# Antibody design against NAD kinase

The target is NAD kinase (nadK) from Syntrophomonas wolfei subsp. wolfei.

Target sequence: MKIILVNNRFKENTEKKAQEIAGQLSALNVEVIIDNGLDEPYAGTVDFIMVLGGDGTMLRAARRYGQRAIPVLGVNMGTVGFLSNIEINELAEYLPLILREEYSLEARMMLEVAVFQQQSLLTRVFCLNELLLRSNSPRMLSFALEISGQKLEPYRGDGLIVSTTTGSTAYSLSAGGPIADPQLDAFIVTPVASHIINKRPLVVSPEREISLHLLEEREAIIGIDGQIKMDFGAENRVLIKRAPHPLLMVNLKAKPFFTSIDRSLQRQ

Starting antibody Fv, with heavy (H:) and light (L:) chains each numbered sequentially: VH: EVQLVQSGAEVKKPGASVKVSCKASGYTFTNYWIHWVRQAPGQGLEWIGGINPSGGYTTYRRKFQGRVTMTADTSTSTVYMELSSLRSEDTAVYYCTRDYEGTYLGSPDYWGQGTLVTVSS VL: DVQVTQSPSSLSASVGDRVTITCRSSQSLADSYGDTFLSWYLHKPGKAPQLLIYGISNRFSGVPDRFSGSGSGTDFTLTISSLQPEDFATYYCLQGTHQPYTFGQGTKVEIK

Predicted structure:
């Protein structure tokens, strides 16, 4: 069995911990590739991805590997979140099930985000939680939202969030969006500090195509999963679709979403 | 082995432009961002901006916005930084460096040798 | 802009000395997920900067064990446990959490 072990290089002492866990896995005849996030994602064939950390580390792993249809297990290293399944001290207990592939998978919709300058594609990224469009100055944005070519009335405010159902408990929630069951496929479109009272959050079919562009020259930023930031100006447009492949999250331990919601949100 | 090799030193007059190249080798060029950092004489290090070679997306520090342009040529694995309307305070050593995260400056690991740009009348 | 202040600005030391350099930011360098983009560099005249430490405390490949980093939030420390002849250089911290990304002003470590 060959596993990618995804490590978070931006937390204290993570390299030593990753090496210790890799040693434990190697002692059980598991071939381990450690991904510290310093280099390109491992391109070779693997059976399984194990993510060491909280929601932030899982978001990074989803962007690196989520389109490859490989099972991904979140292993919590201390901070309880929405995306980990087991605790690190339970790894030895669940390892036999992992090696025998005796686990279920939950598909989580991802976004495909394409940023253009006029007609030229500048970059394409995938994300698990959300795209955020926001002002990068004290001035409000005036921007256009199109859903499958249907132009909505212009938005005015601090910005807009387009999230997955998985992302419904992240920035979308803080901006007034609903908590959504992550087993649903949908876009959740949540205005940020809108000055137009009729602009309510929208729940949109995952088959739709969402487009954003500024109507006036302003300094703006596109944020991806709260981890990637890109300058965004009047010459730019962003296109958002459902990604070709969902993230395949491994379930070994029952972790009911609804009964854990308050505890997970309190830690944010 | 990862290498970033920069073009040679330049002497310019105020008001001119300079274009510094950074040729990458030893890795997949389009998978890493290139950032530019400068050091004026007697000063510390200053971040200028960065470019994603896989489409030419750029981000610039506000003080350089409007004077700096970064471009990438994937056929030669080369990034260019052009700084226009040069002033004497633009005299510095200019470094390119790579970083996987791109729009964050997470852990720039490999650096070019530096290019001295001198602006004098 | 996030200000990053190093202390001391310079120091004189002998081979074998323990050296401690601090880096203090004007605001927390932890993002909303607790990730901290703080790194340390060694810089010698006429040479490119060299990465020593990333993510507060992780040594970059090939960096000797005498280099260590620690800290959290706004306060960070680089420690050289036993200074070697090749360690006489200027050291910089870099915060990569908040644009514009900023370096500390540098700490020059000189031979006594």
């Amino acid at each position: 069995m060959k596993i990618i072990l995804v490590n978070n290089r931006f937390k204290e002492n993570t390299e030593k911990k990753a090496q210790e866990i890799a040693g434990q896995l190697s002692a059980l005849n598991v071939e381990v590739i450690i991904d510290n996030g310093l280099d390109e994602p491992y391109a070779g064939t693997v059976d399984f991805i194990m993510v060491l950390g909280g929601d932030g580390t899982m978001l990074r792993a989803a962007r690196r590997y989520g389109q490859r249809a490989i099972p991904v297990l979140g292993v919590n290293m201390g901070t309880v979140g929405f995306l980990s399944n087991i605790e690190i001290n339970e790894l030895a207990e669940y390892l036999p099930l992992i090696l025998r592939e005796e686990y279920s998978l939950e598909a989580r919709m991802m976004l495909e985000v394409a940023v253009f300058q006029q007609q030229s594609l500048l970059t394409r990224v995938f994300c698990l939680n959300e795209l955020l469009l926001r002002s990068n100055s004290p001035r409000m944005l005036s921007f256009a939202l199109e859903i499958s070519g249907q132009k909505l009335e212009p938005y005015r405010g601090d910005g807009l969030i387009v999230s997955t159902t998985t992302g419904s408990t992240a920035y979308s929630l803080s901006a007034g969006g609903p908590i959504a069951d992550p087993q649903l496929d949908a876009f959740i479109v949540t205005p940020v500090a809108s000055h137009i009272i009729n602009k309510r959050p929208l729940v949109v079919s995952p088959e739709r195509e969402i487009s954003l562009h500024l109507l006036e020259e302003r300094e703006a930023i596109i944020g991806i999963d709260g981890q990637i930031k890109m300058d965004f100006g009047a010459e730019n447009r962003v296109l958002i679709k459902r990604a070709p492949h969902p993230l395949l999250m491994v379930n070994l331990k029952a972790k009911p979403f609804f009964t854990s919601i308050d505890r997970s949100l309190q830690r944010q | 082995e990862v290498q970033l090799v920069q073009s040679g030193a330049e002497v310019k007059k105020p008001g001119a432009s300079v274009k510094v190249s950074c040729k990458a080798s030893g890795y997949t060029f389009t998978n890493y961002w290139i950032h530019w950092v400068r050091q004026a004489p007697g000063q510390g290090l200053e971040w200028i901006g960065g470019i994603n070679p896989s489409g030419g997306y750029t981000t610039y520090r506000r003080k350089f916005q409007g004077r700096v342009t970064m471009t990438a040529d994937t056929s030669t694995s080369t990034v260019y930084m052009e700084l226009s309307s040069l002033r004497s305070e633009d005299t510095a050593v200019y470094y390119c460096t790579r970083d996987y995260e791109g729009t964050y400056l997470g852990s720039p690991d490999y650096w070019g040798q530096g290019t001295l740009v001198t602006v004098s009348s | 802009d996030v200000q990053v202040t190093q202390s001391p600005s310079s120091l004189s030391a002998s081979v074998g000395d323990r050296v401690t350099i601090t880096c203090r930011s004007s605001q927390s360098l932890a993002d909303s997920y607790g990730d901290t983009f703080l790194s340390w560099y060694l810089h010698k005249p006429g040479k490119a900067p060299q990465l020593l430490i990333y993510g507060i405390s992780n040594r970059f490949s090939g960096v000797p064990d005498r280099f260590s980093g620690s800290g959290s939030g706004t306060d960070f420390t680089l420690t050289i446990s036993s200074l070697q002849p090749e360690d006489f250089a200027t050291y910089y911290c870099l915060q990569g959490t908040h644009q514009p990304y900023t370096f500390g002003q540098g700490t020059k470590v000189e031979i006594k």

All structures and binding effects here are computational predictions, not experimental measurements.

## H:Thr28Lys and H:Gly106Val

What happens with lysine in CDR-H1 and valine in CDR-H3?

Predicted affinity decreases sharply. H:Thr28 hydrogen-bonds to target Glu40, which the longer lysine only grazes despite its opposite charge. The valine sits closer against target Phe10 than glycine does, but H:Glu101 loses its salt bridge to target Arg60. Either change could be responsible, and the starting design remains the current lead.

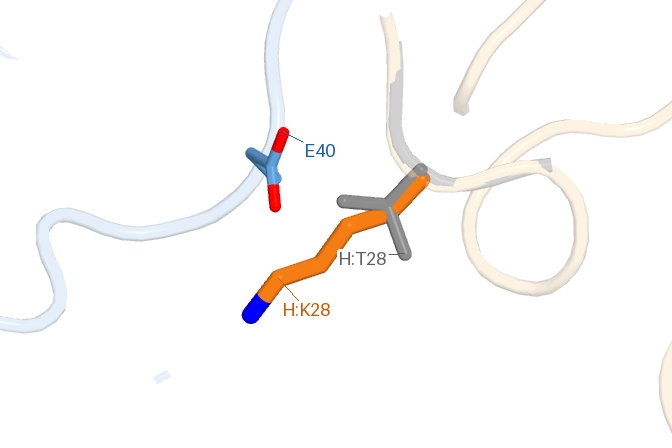
H:Thr28Lys beside target Glu40, with the old side chain gray, the new one orange and target residues blue. Only one of the repeated predictions is pictured each time, with dashes for its possible hydrogen bonds; some don't hold up in repeat predictions, and the text doesn't count them.

## H:Gly106Val and L:Ala30Val

How does the same valine fare alongside another in CDR-L1?

This mutant is strongly disfavored by the calculation. In the current lead, H:Gly106 only brushes target Phe10, and L:Ala30 has no consistent partner. The mutant cannot be placed reliably on the target, so contacts offer no explanation.

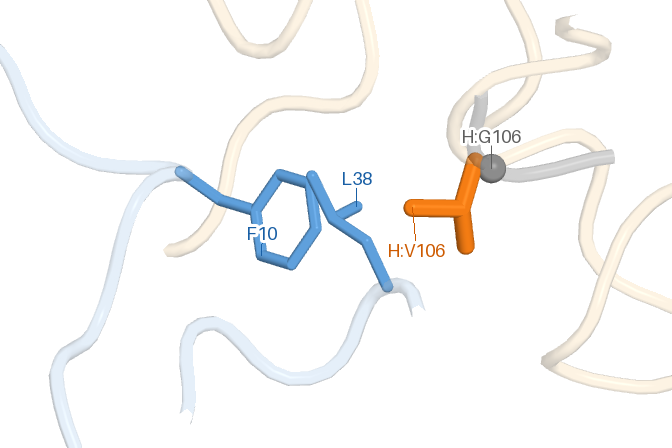
H:Gly106Val with target Phe10 and Leu38.

## H:Gly106Val and L:Gly55Ala

What if the valine comes with alanine in CDR-L2?

The pair is predicted to weaken binding, though with some doubt. L:Gly55 lightly touches the target from Arg9 to Glu12. Both new side chains rest against target Phe10, and the bridge from H:Glu101 to target Arg60 again disappears. The recurring valine is a suspect, perhaps because its branching constrains the loop, but it is never tested alone.

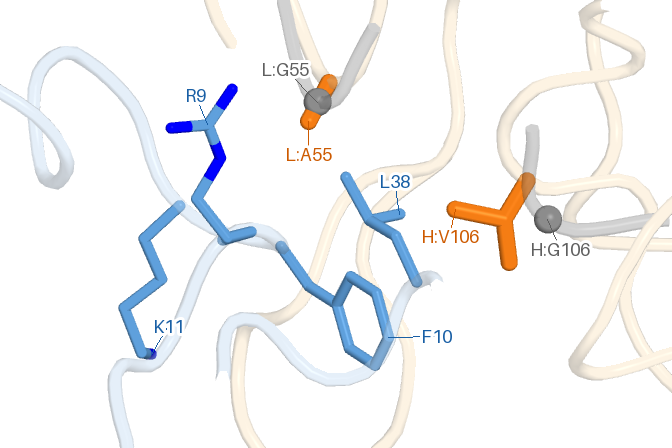
L:Gly55Ala and H:Gly106Val with target Arg9, Phe10, Lys11 and Leu38.

## H:Gly102Asp and H:Gly106Phe

What follows when two CDR-H3 glycines become aspartate and phenylalanine?

These changes are predicted to improve binding, and the mutant becomes the current lead. H:Asp102 reaches target Ile228, whereas H:Phe106 has no lasting target contact. Nearby, H:Leu105 meets target Phe10, H:Tyr104 trades a hydrogen bond with the target Gly226 backbone for one with Gln227, and H:Glu101 gains a salt bridge to target Arg64. L:Asp35 loses its bridge to target Arg60. A reshaped loop may explain the benefit, though this comparison cannot separate the changes.

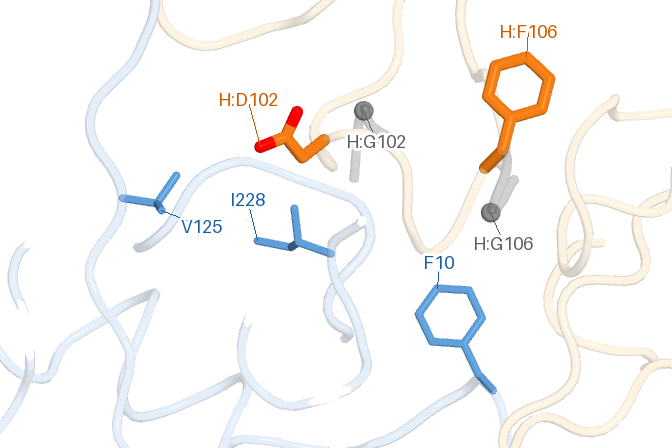
H:Gly102Asp and H:Gly106Phe with target Phe10, Val125 and Ile228.

## H:Glu101Gly, H:Thr103Glu and L:Thr36Tyr

What comes of moving a glutamate along CDR-H3 while adding tyrosine to CDR-L1?

The combination is predicted to impair binding severely. In the current lead, H:Glu101 pairs with target Arg60 and Arg64, H:Thr103 hydrogen-bonds to the target Lys229 backbone, and L:Thr36 bonds backbone to backbone with target Phe10. Disturbing these polar links is a plausible cause, but the mutant yields no dependable model of the complex.

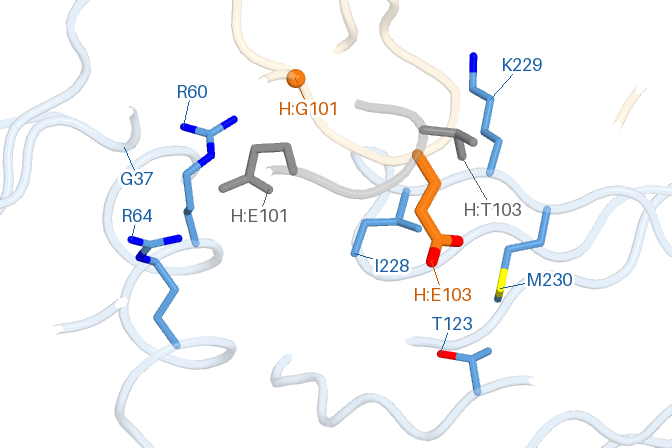
H:Thr103Glu and H:Glu101Gly with target residues including Arg60, Arg64 and Lys229.

## H:Arg98Lys, H:Glu101Trp and L:Ser32Asn

How do lysine and tryptophan in CDR-H3 combine with asparagine in CDR-L1?

Predicted affinity decreases greatly. Lysine keeps the charge of H:Arg98 but not its salt bridge to target Asp39, perhaps for lack of arginine's reach. Tryptophan gives up the bridges to target Arg60 and Arg64 and lies against Glu40 and Pro41, which H:Tyr100 no longer contacts. L:Asn32 loses serine's faint contact with target Gly226. The missing charge pairs seem the likeliest cost.

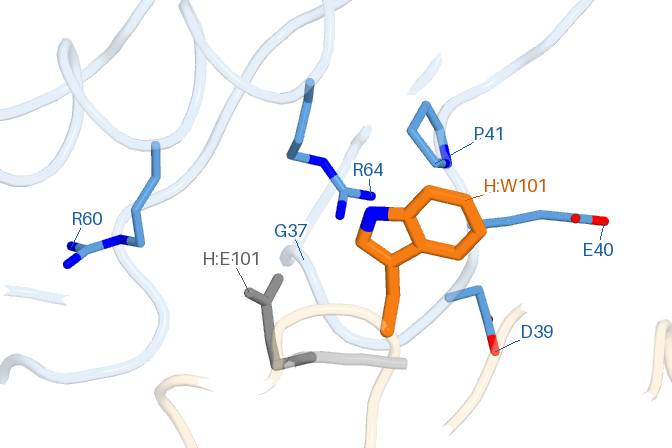
H:Glu101Trp with target residues including Glu40, Pro41, Arg60 and Arg64.

## L:Ser32Asp

What does aspartate do alone at this CDR-L1 position?

It is predicted to weaken binding slightly, so the current lead stands. Serine skims target Gly226, while aspartate finds no stable partner. L:Tyr33 gains contact with target Asp55, but H:Thr103 loses its hydrogen bond to the target Lys229 backbone, which may tip the balance.

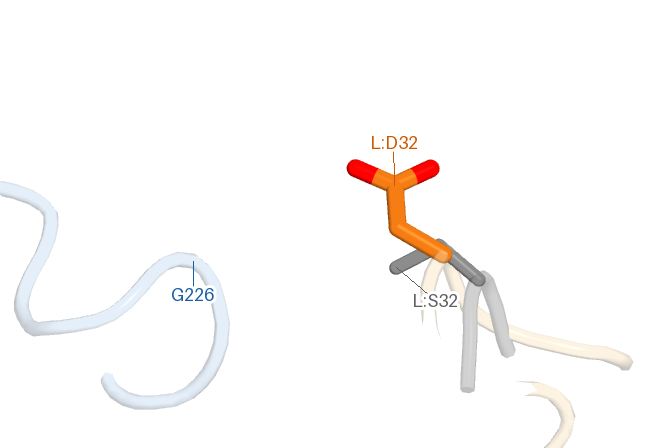
L:Ser32Asp with target Gly226.

## H:Trp33Tyr, L:Ser32Asp and L:His98Asp

What if that aspartate is joined by tyrosine in CDR-H1 and aspartate in CDR-L3?

Predicted affinity increases, and all three changes enter the current lead. L:Asp98 forms a salt bridge with target Lys229, where histidine had no regular contact, and L:Asp32 now hydrogen-bonds to target Tyr171. Neither H:Trp33 nor its replacement engages the target consistently, and H:Glu101 loses its bridge to target Arg64. Pairing with the lysine is an appealing explanation, but no mutant isolates it.

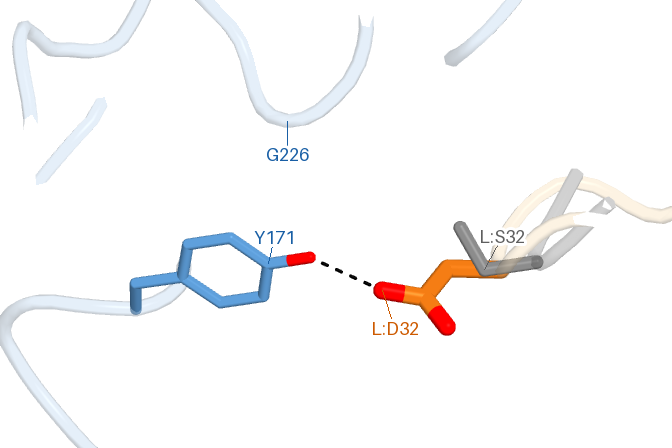
L:Ser32Asp with target Tyr171 and Gly226.

## H:Phe106Tyr

What is the effect of adding a hydroxyl to this CDR-H3 ring?

Predicted affinity is essentially unchanged, and phenylalanine stays. Neither ring holds a contact with the target. Elsewhere, H:Thr103 switches its hydrogen bond from the backbone of target Lys229 to that of Gly37, and H:Tyr104 replaces H:Leu105 against target Arg60. These exchanges may roughly cancel.

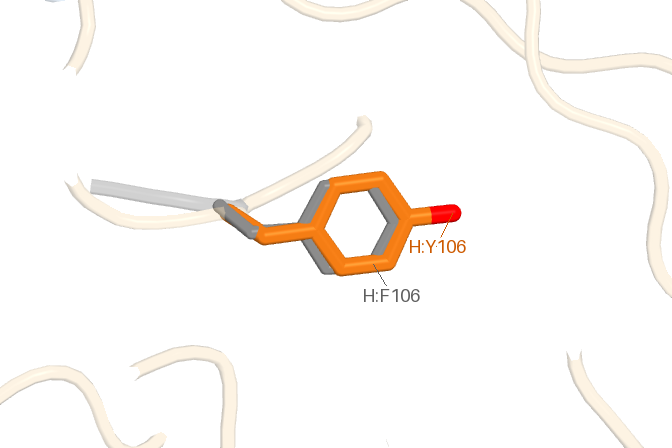
H:Phe106Tyr, with no target residue near enough to draw.

## H:Asp102Gly

What happens when this CDR-H3 position returns to glycine?

The reversal is slightly favored by the calculation and is carried forward. Aspartate's contact with target Ile228 goes, as does a hydrogen bond from L:Gly34 to target Lys11, while L:Asn58 settles against target Arg9. A charge beside a nonpolar side chain may have offered little. The result suggests that H:Phe106 supplied the earlier gain.

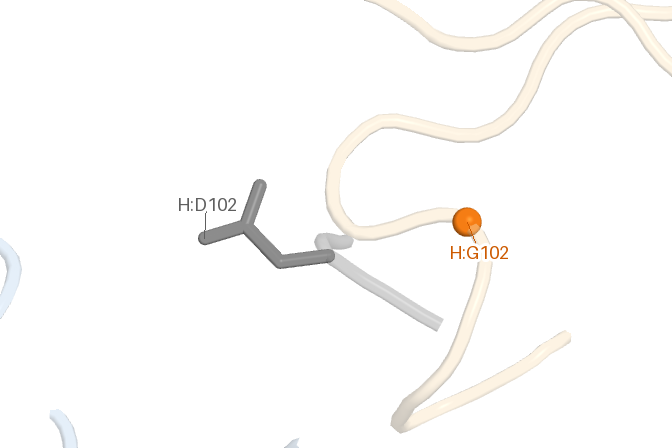
H:Asp102Gly, with the old binder overlaid on the new pose and no target residue near enough to draw.

## H:Asp99Glu

How does a longer acid fare near the base of CDR-H3?

Predicted affinity decreases a little. Neither acid has a steady target partner, yet neighboring H:Arg98 loses its bridge to target Asp39, and H:Tyr32 loses hydrogen bonds to target Asp39 and Glu40. New contacts, such as H:Thr103 against target Ile228, apparently do not compensate. The shorter acid may help position its neighbors.

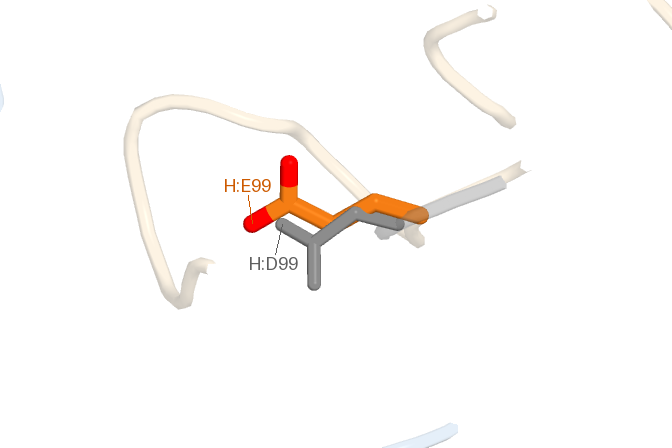
H:Asp99Glu, with no target residue within drawing distance.

## H:Asn52Tyr and H:Leu105Trp

What do larger, aromatic side chains do in CDR-H2 and CDR-H3?

Together they are predicted to impair binding slightly. Tyrosine makes fuller contact with target Thr123 than asparagine does, while tryptophan keeps leucine's partners, target Phe10 and Arg60. H:Glu101 regains its bridge to target Arg64, but hydrogen bonds from H:Tyr32 to target Asp39 and from H:Thr103 to target Lys229 vanish. The added bulk may shift the loops.

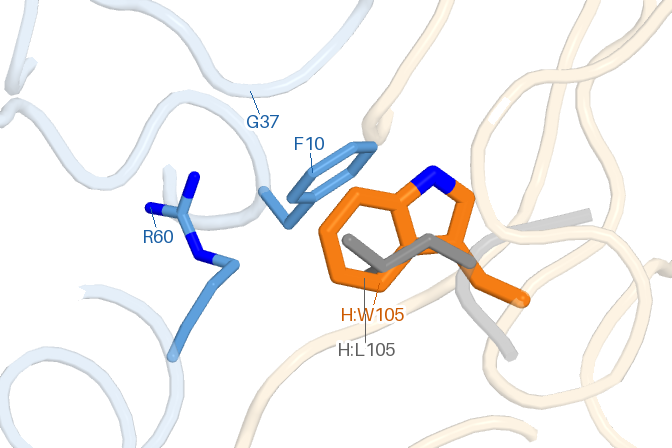
H:Leu105Trp with target Phe10, Gly37 and Arg60.

## H:Leu105Phe, H:Phe106Tyr and H:Ser107Ala

What results from changing three consecutive CDR-H3 residues?

The mutant is disfavored by the calculation. H:Phe105 loses leucine's hold on target Phe10 and Arg60. H:Tyr106 instead lies against target Phe10 and Arg9, hydrogen-bonding to the latter, and H:Ala107 keeps only serine's light touch on target Leu38. H:Tyr104 loses its hydrogen bond to target Gln227. Since H:Phe106Tyr alone was neutral in an earlier lead, suspicion falls on the other changes or the combination.

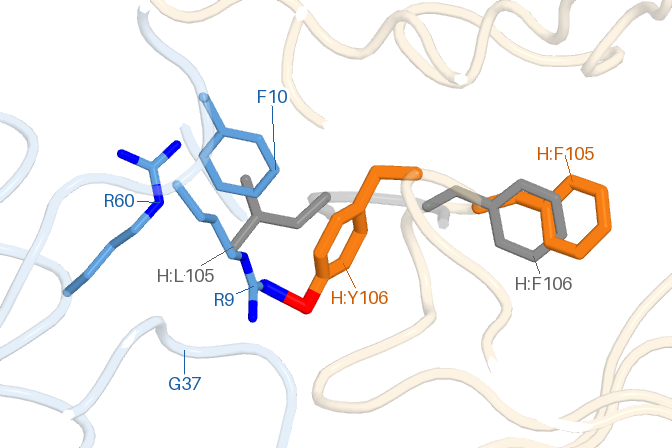
H:Phe106Tyr and H:Leu105Phe with target Arg9, Phe10, Gly37 and Arg60.

## H:Gly56Met and H:Tyr104Ile

How does the design respond to methionine in CDR-H2 and isoleucine in CDR-H3?

The pair is predicted to weaken binding and is not kept. Methionine, like glycine, scarcely reaches target Leu122. Isoleucine still rests against target Gln227 and Ile228 but cannot supply tyrosine's hydrogen bond to Gln227, and H:Thr103 loses its bond to target Lys229. Nonpolar contact alone may be insufficient here, although the methionine could also contribute.

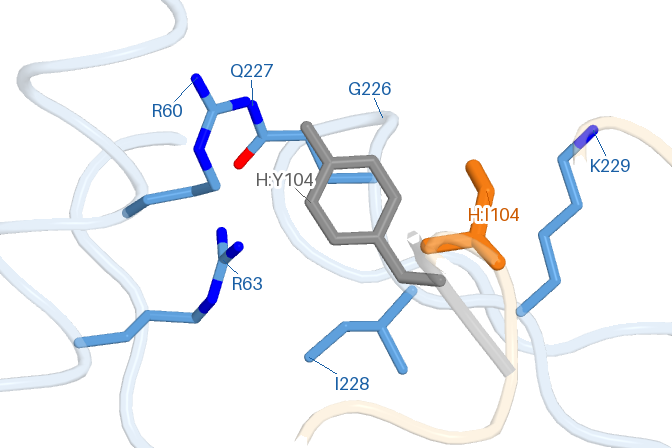
H:Tyr104Ile with target residues including Gln227, Ile228 and Lys229.

## The final design and what this target wants

The best design carries H:Trp33Tyr, H:Gly106Phe, L:Ser32Asp and L:His98Asp, which together are predicted to strengthen binding greatly over the start.

Final sequence: VH: EVQLVQSGAEVKKPGASVKVSCKASGYTFTNYYIHWVRQAPGQGLEWIGGINPSGGYTTYRRKFQGRVTMTADTSTSTVYMELSSLRSEDTAVYYCTRDYEGTYLFSPDYWGQGTLVTVSS VL: DVQVTQSPSSLSASVGDRVTITCRSSQSLADDYGDTFLSWYLHKPGKAPQLLIYGISNRFSGVPDRFSGSGSGTDFTLTISSLQPEDFATYYCLQGTDQPYTFGQGTKVEIK

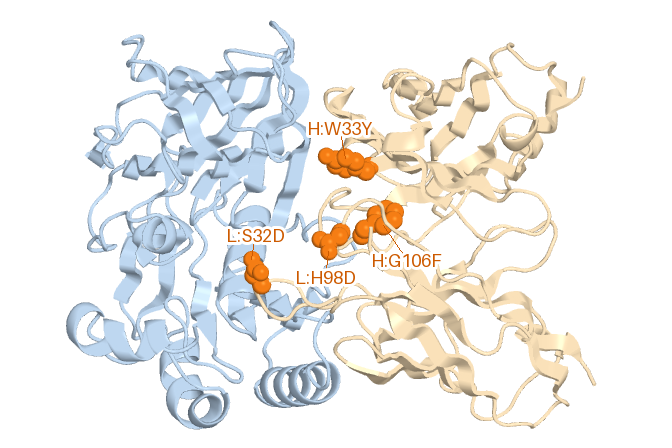
The final complex, with the target pale blue, the binder pale orange and side chains that differ from the start as orange spheres.

The predictions favor nonpolar side chains around target Phe10, supplied by H:Leu105, L:Phe37 and L:Tyr54, with the acidic L:Asp35 pairing with target Lys11. At target Asp39 and Glu40, they favor the positive charge of H:Arg98, hydrogen bonds from H:Asn31 and H:Tyr32, and the ring of H:Tyr100. Along target Asp225 to Asp231, L:Tyr33, H:Tyr104 and H:Tyr57 combine packing with hydrogen bonding, while H:Thr103 holds the backbone.

The calculations also favor an aromatic ring at H:106, probably for an indirect effect on the loop. Acids at L:32 and L:98 are supported only together with H:Tyr33, and their new contacts are not evident in the final model.

Mutants with valine at H:106, a longer acid at H:99 or an aromatic ring at H:105 are disfavored, as are those replacing H:Arg98, H:Glu101, H:Thr103 or H:Tyr104. Most of these changes come in combinations, so their individual costs remain uncertain.